The binder covers a largely hydrophobic patch on a DUF4325 domain-containing protein from Methylobacteriaceae, where a strand, a short helical segment and a loop near the N-terminus lie beside a longer helix. The binder is a nanobody of 112 residues.

Target sequence: MVIRIIDIVPGADTGTQGNIVYLCLKKLLETNHVVIVSFEDIETATSSFVNAAFVQLLDVLSFLEFKDRIKVTKSGKQINDMIKTRMLQESSKIAA

Starting nanobody: EVQLVESGGGLVQAGGSLRLSCVASGIILGPLGQAWYRQPPGNERDWVATIFRTLEFSADSVKGRFTVSRDNAKNTLYLQMNSLEPEDTATYYCWDNGNKIWGQGTLVTVSS

Predicted structure:
Amino acid sequence: MVIRIIDIVPGADTGTQGNIVYLCLKKLLETNHVVIVSFEDIETATSSFVNAAFVQLLDVLSFLEFKDRIKVTKSGKQINDMIKTRMLQESSKIAA
Amino acid sequence: EVQLVESGGGLVQAGGSLRLSCVASGIILGPLGQAWYRQPPGNERDWVATIFRTLEFSADSVKGRFTVSRDNAKNTLYLQMNSLEPEDTATYYCWDNGNKIWGQGTLVTVSS
């Protein structure tokens, strides 16, 4: 299953936008082993968006399950770095 | 002319129901995301519910009480509001993500 964030919300700028994406991902993961999330037409993402959309998934997925089941595409360096940094930081807190 | 026009607002007693409509003209509401937002008096615009393809999502504050739906034949987005509470008093706006436009809003007042 492939989804574009820009088809669901106007951008990756706010926690509210992130929470809507999170709810969508949570439902899609019930019927899809892998969900491909595209940042097409989105140049940057805020930490508030990433926390709500992806970090919040650690409430229902392990970090390994997240890496296996969520694939991000068409994302620039800023977005990739933001996601990687936030997910690693939060997964380290859980393990600690 | 491209616009979204909300209707169905009004005064209702607590525990009552309303159905809001948002009719699109000059554009076609596609399977992409449409949403309802609301702005309580003196407050910021808050997300209420979103429909994306066949999936619907709502804010925790309205979960189980409000249902968003879309009728493609009528080019219309709906919000069914049940078990209304005074805290639901707000101006309700529709949003179409595909064309990035807002409606003008419809006022809902819930009296105790």

Residues are numbered sequentially along each chain, not by an antibody scheme. All structures and outcomes here are computed predictions, and real binding may differ. Each round mutates the nanobody and compares it with the baseline, the best design up to that point.

## Round 1

Q: What does Phe52→Tyr in CDR2 do?

A: The prediction is essentially unchanged, and the baseline keeps Phe52. Either ring rests against target Ile3, Asp7, Ile8 and Cys24, and binder Asn97 picks up a contact with target Ile8. The added hydroxyl seems tolerated without being useful.

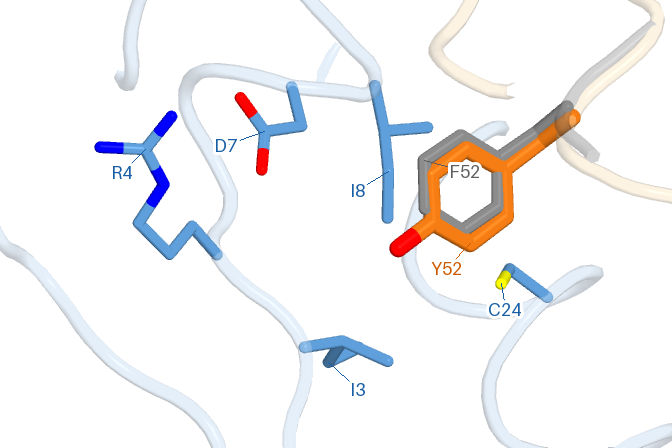
Phe52→Tyr, with the old side chain in gray, the new one in orange, and target Ile3, Arg4, Asp7, Ile8 and Cys24 in blue. Only one of the repeated predictions is pictured each time, with dashes for its possible hydrogen bonds; the text goes by what most predictions agree on, which may be fewer bonds.

## Round 2

Q: How does Leu32→Ala in CDR1 fare?

A: It brings a predicted gain, and Ala32 joins the baseline. Both side chains touch target Asp7, so the contacts do not explain the difference. A methyl group may fit beside this charged residue more easily than a bulky hydrophobic group.

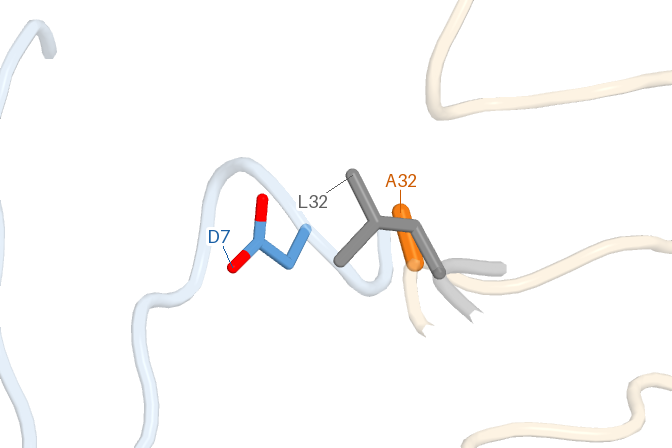
Leu32→Ala beside target Asp7.

## Round 3

Q: What follows from Leu55→Ile in CDR2?

A: The predicted result is a tie, so Leu55 stays. Leucine meets target Leu28, while isoleucine also reaches target Cys24 and Lys27. Elsewhere, binder Trp95 loses touch with target Pro10, which may offset the wider contact with the helix.

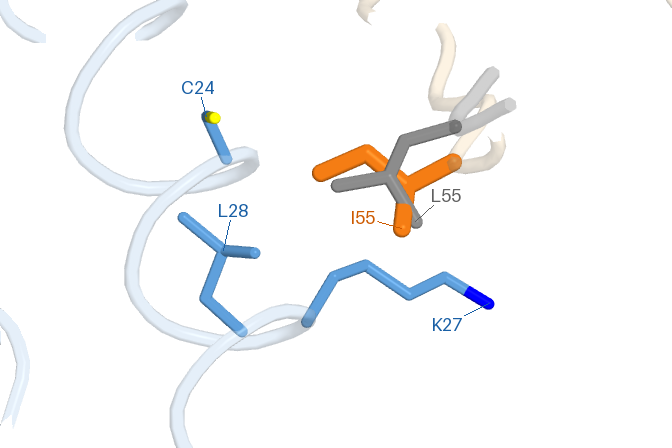
Leu55→Ile with target Cys24, Lys27 and Leu28.

## Round 4

Q: What is the effect of Phe52→Leu in CDR2?

A: It causes a predicted loss and is dropped. Where phenylalanine spans target Ile3, Asp7, Ile8 and Cys24, leucine reaches only Ile3, and binder Trp95 parts from target Pro10. Since tyrosine is tolerated, this spot appears to need a broad aromatic ring.

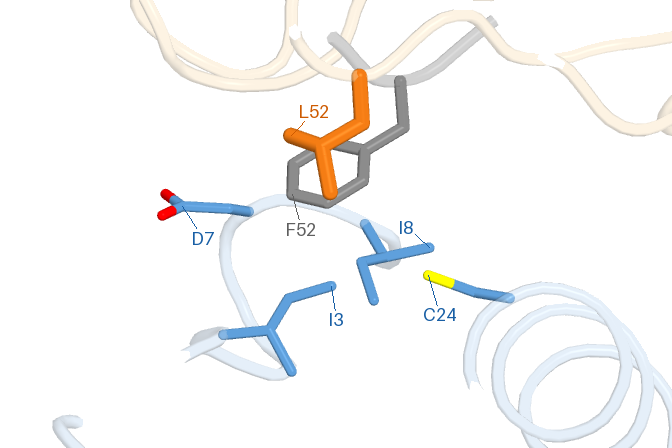
Phe52→Leu with target Ile3, Asp7, Ile8 and Cys24.

## Round 5

Q: What happens with Ser58→Tyr/Lys100→Arg, in CDR2 and CDR3?

A: The prediction holds level, and the baseline stands. Ser58 grazes target Leu23, whereas tyrosine finds no lasting contact. Lys100 hydrogen-bonds to the backbone of target Ile6; arginine leans on that residue and bonds to the backbone of target Pro10 instead. This looks like an even exchange.

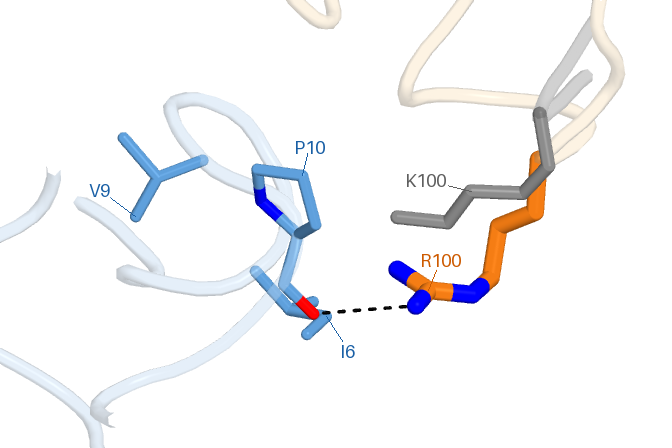
Lys100→Arg with target Ile6, Val9 and Pro10.

## Round 6

Q: How does the design respond to Leu55→Phe in CDR2?

A: A predicted loss results, so leucine remains. The ring keeps the contact with target Leu28 and adds target Lys27, so the contacts alone do not account for the drop. With isoleucine tolerated, this part of the helix may prefer a medium-sized aliphatic partner.

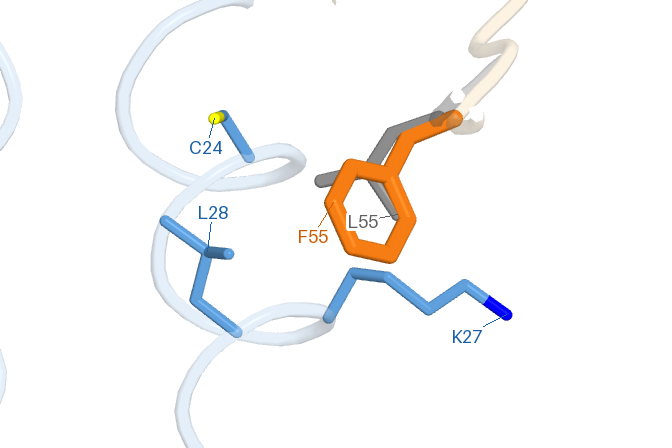
Leu55→Phe with target Cys24, Lys27 and Leu28.

## Round 7

Q: What comes of Arg53→Phe in CDR2?

A: The predicted loss is large, and Arg53 is retained. Arginine hydrogen-bonds to the backbone of target Val2, while phenylalanine, whose side chain has no donor, lies against target Met1. The missing bond may contribute, as may placing a hydrophobic ring where a flexible, charged group sat.

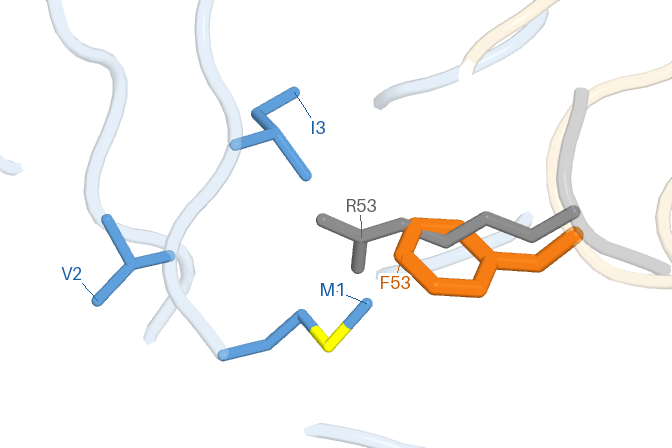
Arg53→Phe with target Met1, Val2 and Ile3.

## Round 8

Q: How does Glu56→Thr/Phe57→Met in CDR2 compare with the baseline?

A: The pair yields a predicted gain, and both mutations carry forward. Position 56 only brushes target Lys27 before and after, and methionine covers target Leu23, Cys24 and Lys27 just as phenylalanine does. Binder Trp47, in the framework, now also reaches target Thr16. Flexible methionine may settle better against the helix, but neither mutation can be credited alone.

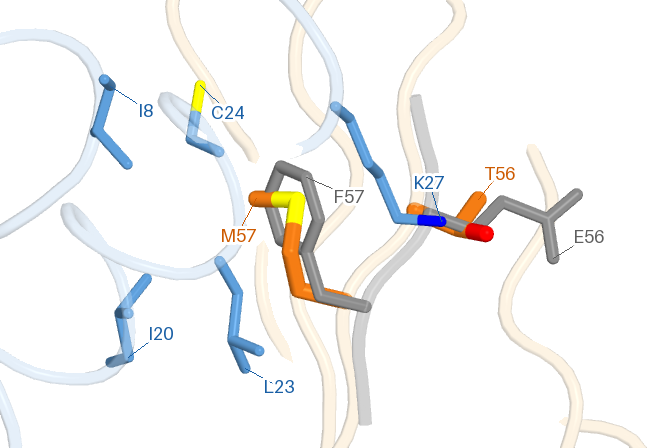
Glu56→Thr/Phe57→Met with target Ile8, Ile20, Leu23, Cys24 and Lys27.

## Round 9

Q: What does Met57→Tyr/Trp95→Ala, in CDR2 and CDR3, do?

A: It produces a large predicted loss and is discarded. In the baseline, Met57 lies along target Leu23, Cys24 and Lys27, and Trp95 sits against target Pro10. The mutant cannot be placed reliably, so its contacts are unknown. Tryptophan rings pack well on proline, making that removal a plausible cause, though tyrosine could also crowd the helix.

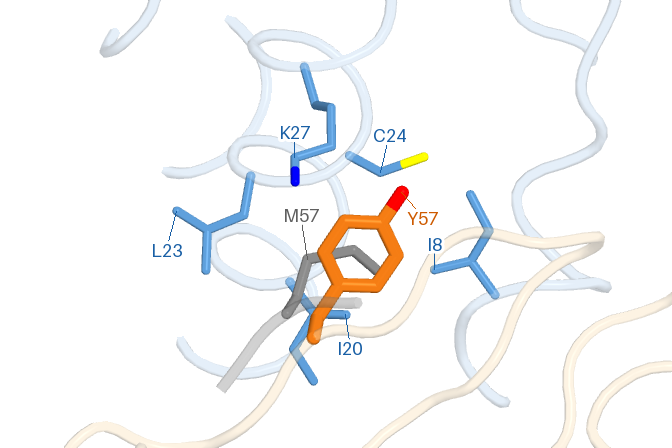
Met57→Tyr with target Ile8, Ile20, Leu23, Cys24 and Lys27.

## Round 10

Q: Where does Ala32→Gly/Met57→Phe, in CDR1 and CDR2, lead?

A: It leads to a large predicted loss, leaving the baseline as it is. Glycine keeps only a trace of alanine's contact with target Asp7, while phenylalanine meets the same helix residues as methionine. Glycine may loosen CDR1, but its effect cannot be separated from the return to Phe57.

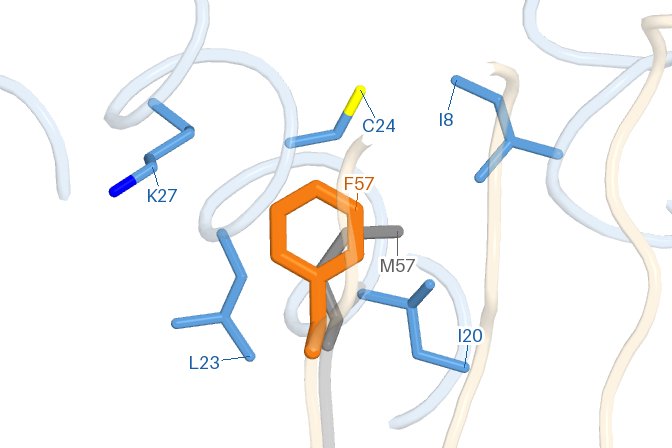
Met57→Phe with target Ile8, Ile20, Leu23, Cys24 and Lys27.

## Round 11

Q: What is the outcome of Ser58→Gln in CDR2?

A: No real change is predicted, and serine stays for this round. Both residues merely skim target Leu23, which suggests that the position is too peripheral for a longer polar side chain to matter.

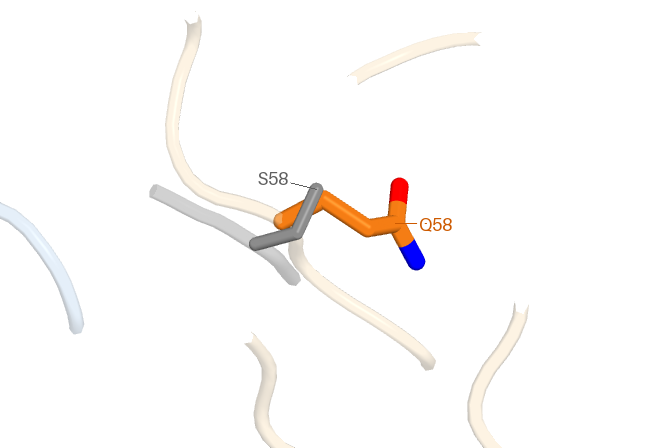
Ser58→Gln, with no target residue near enough to be drawn.

## Round 12

Q: How does Ser58→Tyr/Lys100→Arg fare on the present baseline?

A: This time it gives a predicted gain, and both mutations are adopted. Serine and tyrosine alike make only glancing contact with target Leu23, and the hydrogen bond from position 100 again moves from the backbone of target Ile6 to that of Pro10. The contacts do not clearly explain the contrast with round 5. The baseline now carries Thr56 and Met57, so the pair's value appears to depend on its surroundings.

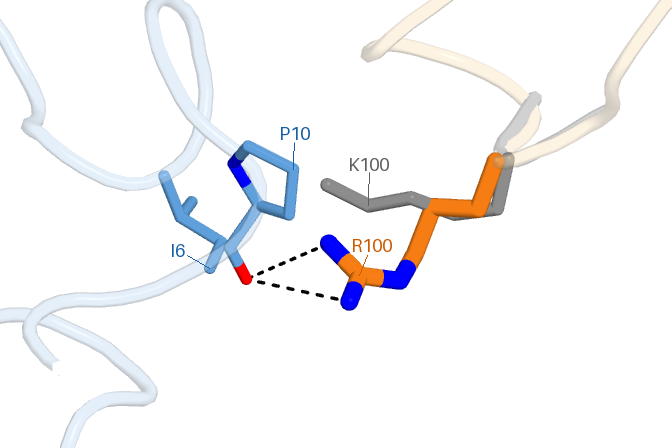
Lys100→Arg with target Ile6 and Pro10.

## Round 13

Q: What follows from Asn97→Ile in CDR3?

A: A large predicted loss follows, and Asn97 is kept. Asparagine nestles against target Asp7, Ile8 and Val9 and hydrogen-bonds to the backbone of Ile8. With isoleucine, no dependable arrangement of the complex emerges. Its branched, nonpolar side chain probably leaves the target backbone without a partner.

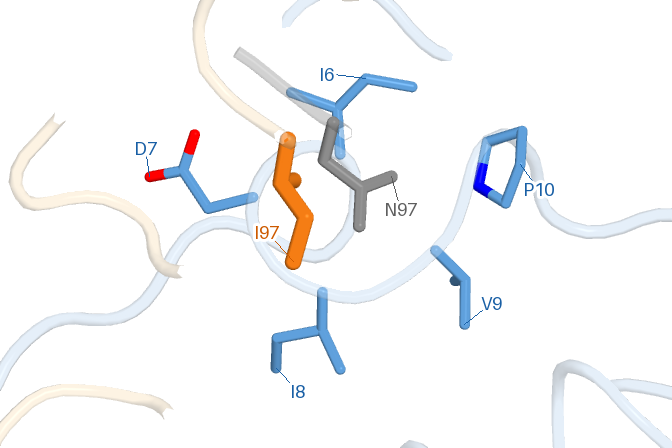
Asn97→Ile with target Ile6, Asp7, Ile8, Val9 and Pro10.

## Round 14

Q: What happens with Pro31→Lys/Gly98→Arg, in CDR1 and CDR3?

A: The outcome is a predicted loss, and neither mutation is kept. Neither original residue holds a steady contact with the target, nor does Lys31. Arg98 forms a salt bridge with target Asp7 but also approaches the positive charge of target Arg4. Repulsion could outweigh the attraction, or replacing proline and glycine could disturb the loops.

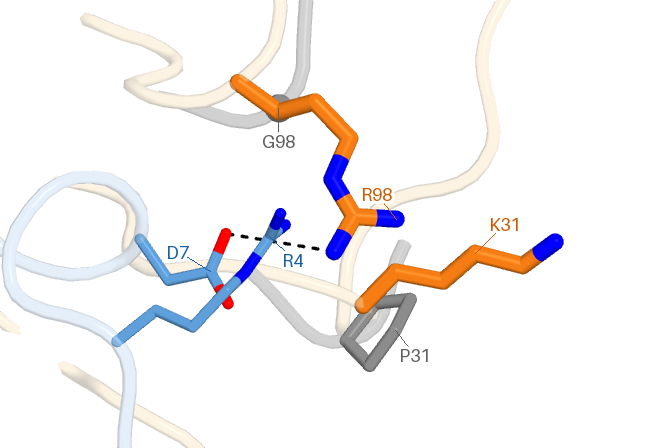
Pro31→Lys/Gly98→Arg with target Arg4 and Asp7.

## Round 15

Q: What is the effect of Gly33→Ser in CDR1?

A: It earns a predicted gain and enters the baseline. Serine preserves glycine's backbone-to-backbone hydrogen bond with target Asp7, adds bonds to the backbone of target Asp7 and Ile8, and touches Ile8.

The rest of the interface adjusts. Binder Phe52 trades target Ile3 for Asp7, and binder Asn97 gains a bond to the backbone of target Asp7. Binder Arg53 gives up its bond to target Val2, and binder Met57 leaves target Lys27. The new bonds around the small hydroxyl seem to outweigh what is lost.

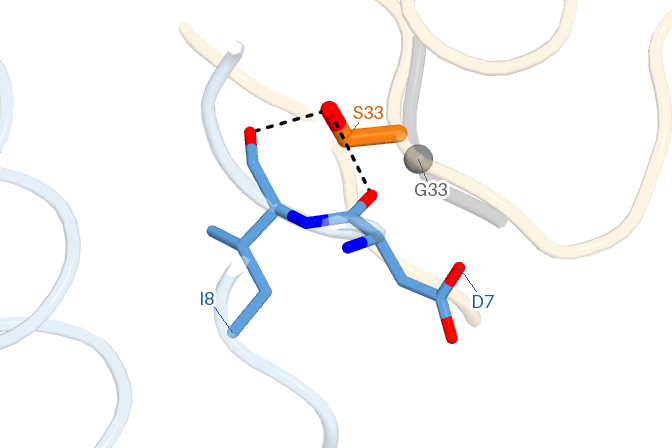
Gly33→Ser with target Asp7 and Ile8.

## Round 16

Q: How does the design respond to Ala32→Ile in CDR1?

A: It shows a predicted loss, so alanine stays. Both residues contact target Asp7, which leaves the cause open. Still, leucine also does worse than alanine here, suggesting that bulk is unwelcome.

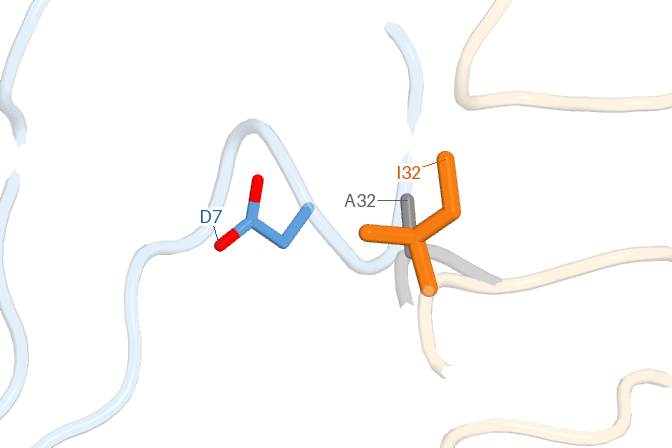
Ala32→Ile beside target Asp7.

## Round 17

Q: What comes of Ser33→Arg in CDR1?

A: There is a large predicted loss, and Ser33 remains. Serine bonds closely to the backbone of target Asp7 and Ile8, whereas the arginine mutant has no reliable modelled position on the target. Despite the nearby negative charge, a space that accepts glycine or serine is probably too tight for arginine.

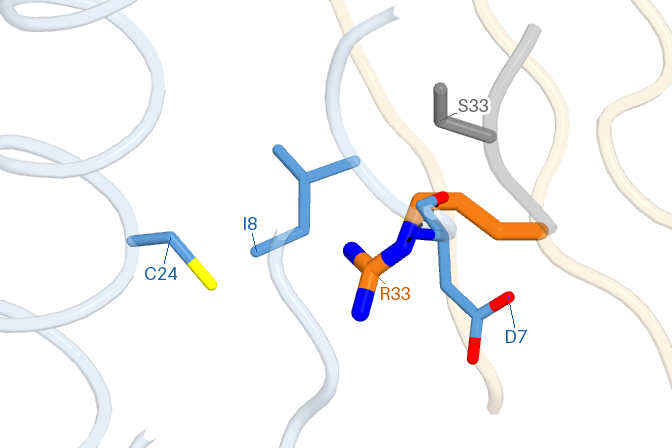
Ser33→Arg with target Asp7, Ile8 and Cys24.

## The final design

The best design is the baseline set in round 15, carrying Leu32→Ala/Gly33→Ser/Glu56→Thr/Phe57→Met/Ser58→Tyr/Lys100→Arg. It shows a large predicted gain over the start, and its interface is modelled with confidence.

Final sequence: EVQLVESGGGLVQAGGSLRLSCVASGIILGPASQAWYRQPPGNERDWVATIFRTLTMYADSVKGRFTVSRDNAKNTLYLQMNSLEPEDTATYYCWDNGNRIWGQGTLVTVSS

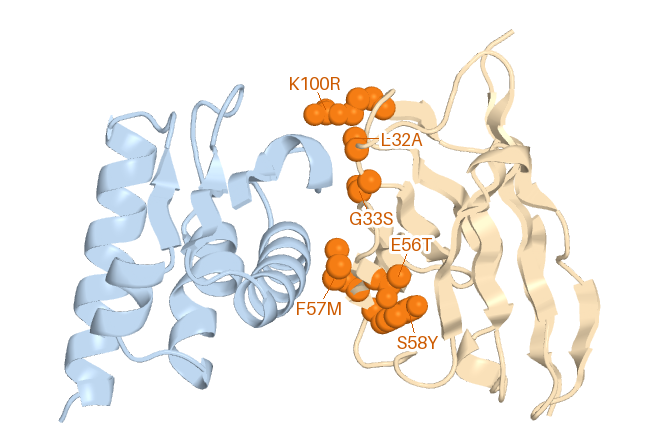
The final complex, with the target in pale blue, the binder in pale orange and the side chains that differ from the start as orange spheres.

## What this target wants

The predictions favor hydrogen-bond partners for the target backbone from Ile6 to Pro10: a small serine at binder position 33, asparagine at 97 and a long donor at 100. Arginine at 100 helps together with Tyr58, and only once Thr56 and Met57 are present. Alanine is the preferred residue at binder position 32, beside target Asp7.

They also favor well-fitted hydrophobic cover. Binder position 52 calls for an aromatic ring over target Ile8 and Cys24, and position 55 for leucine or isoleucine against target Leu28. Binder Met57, favored in combination with Thr56, lies along the longer helix with binder Trp47 and Thr50, while binder Trp95 covers target Pro10.

On the binder, the predictions argue against bulk at 32 or 33, leucine at 52, phenylalanine at 53 or 55, and isoleucine at 97. Glycine at 32, alanine at 95 and arginine at 98 are also suspect, though each appears only alongside another mutation.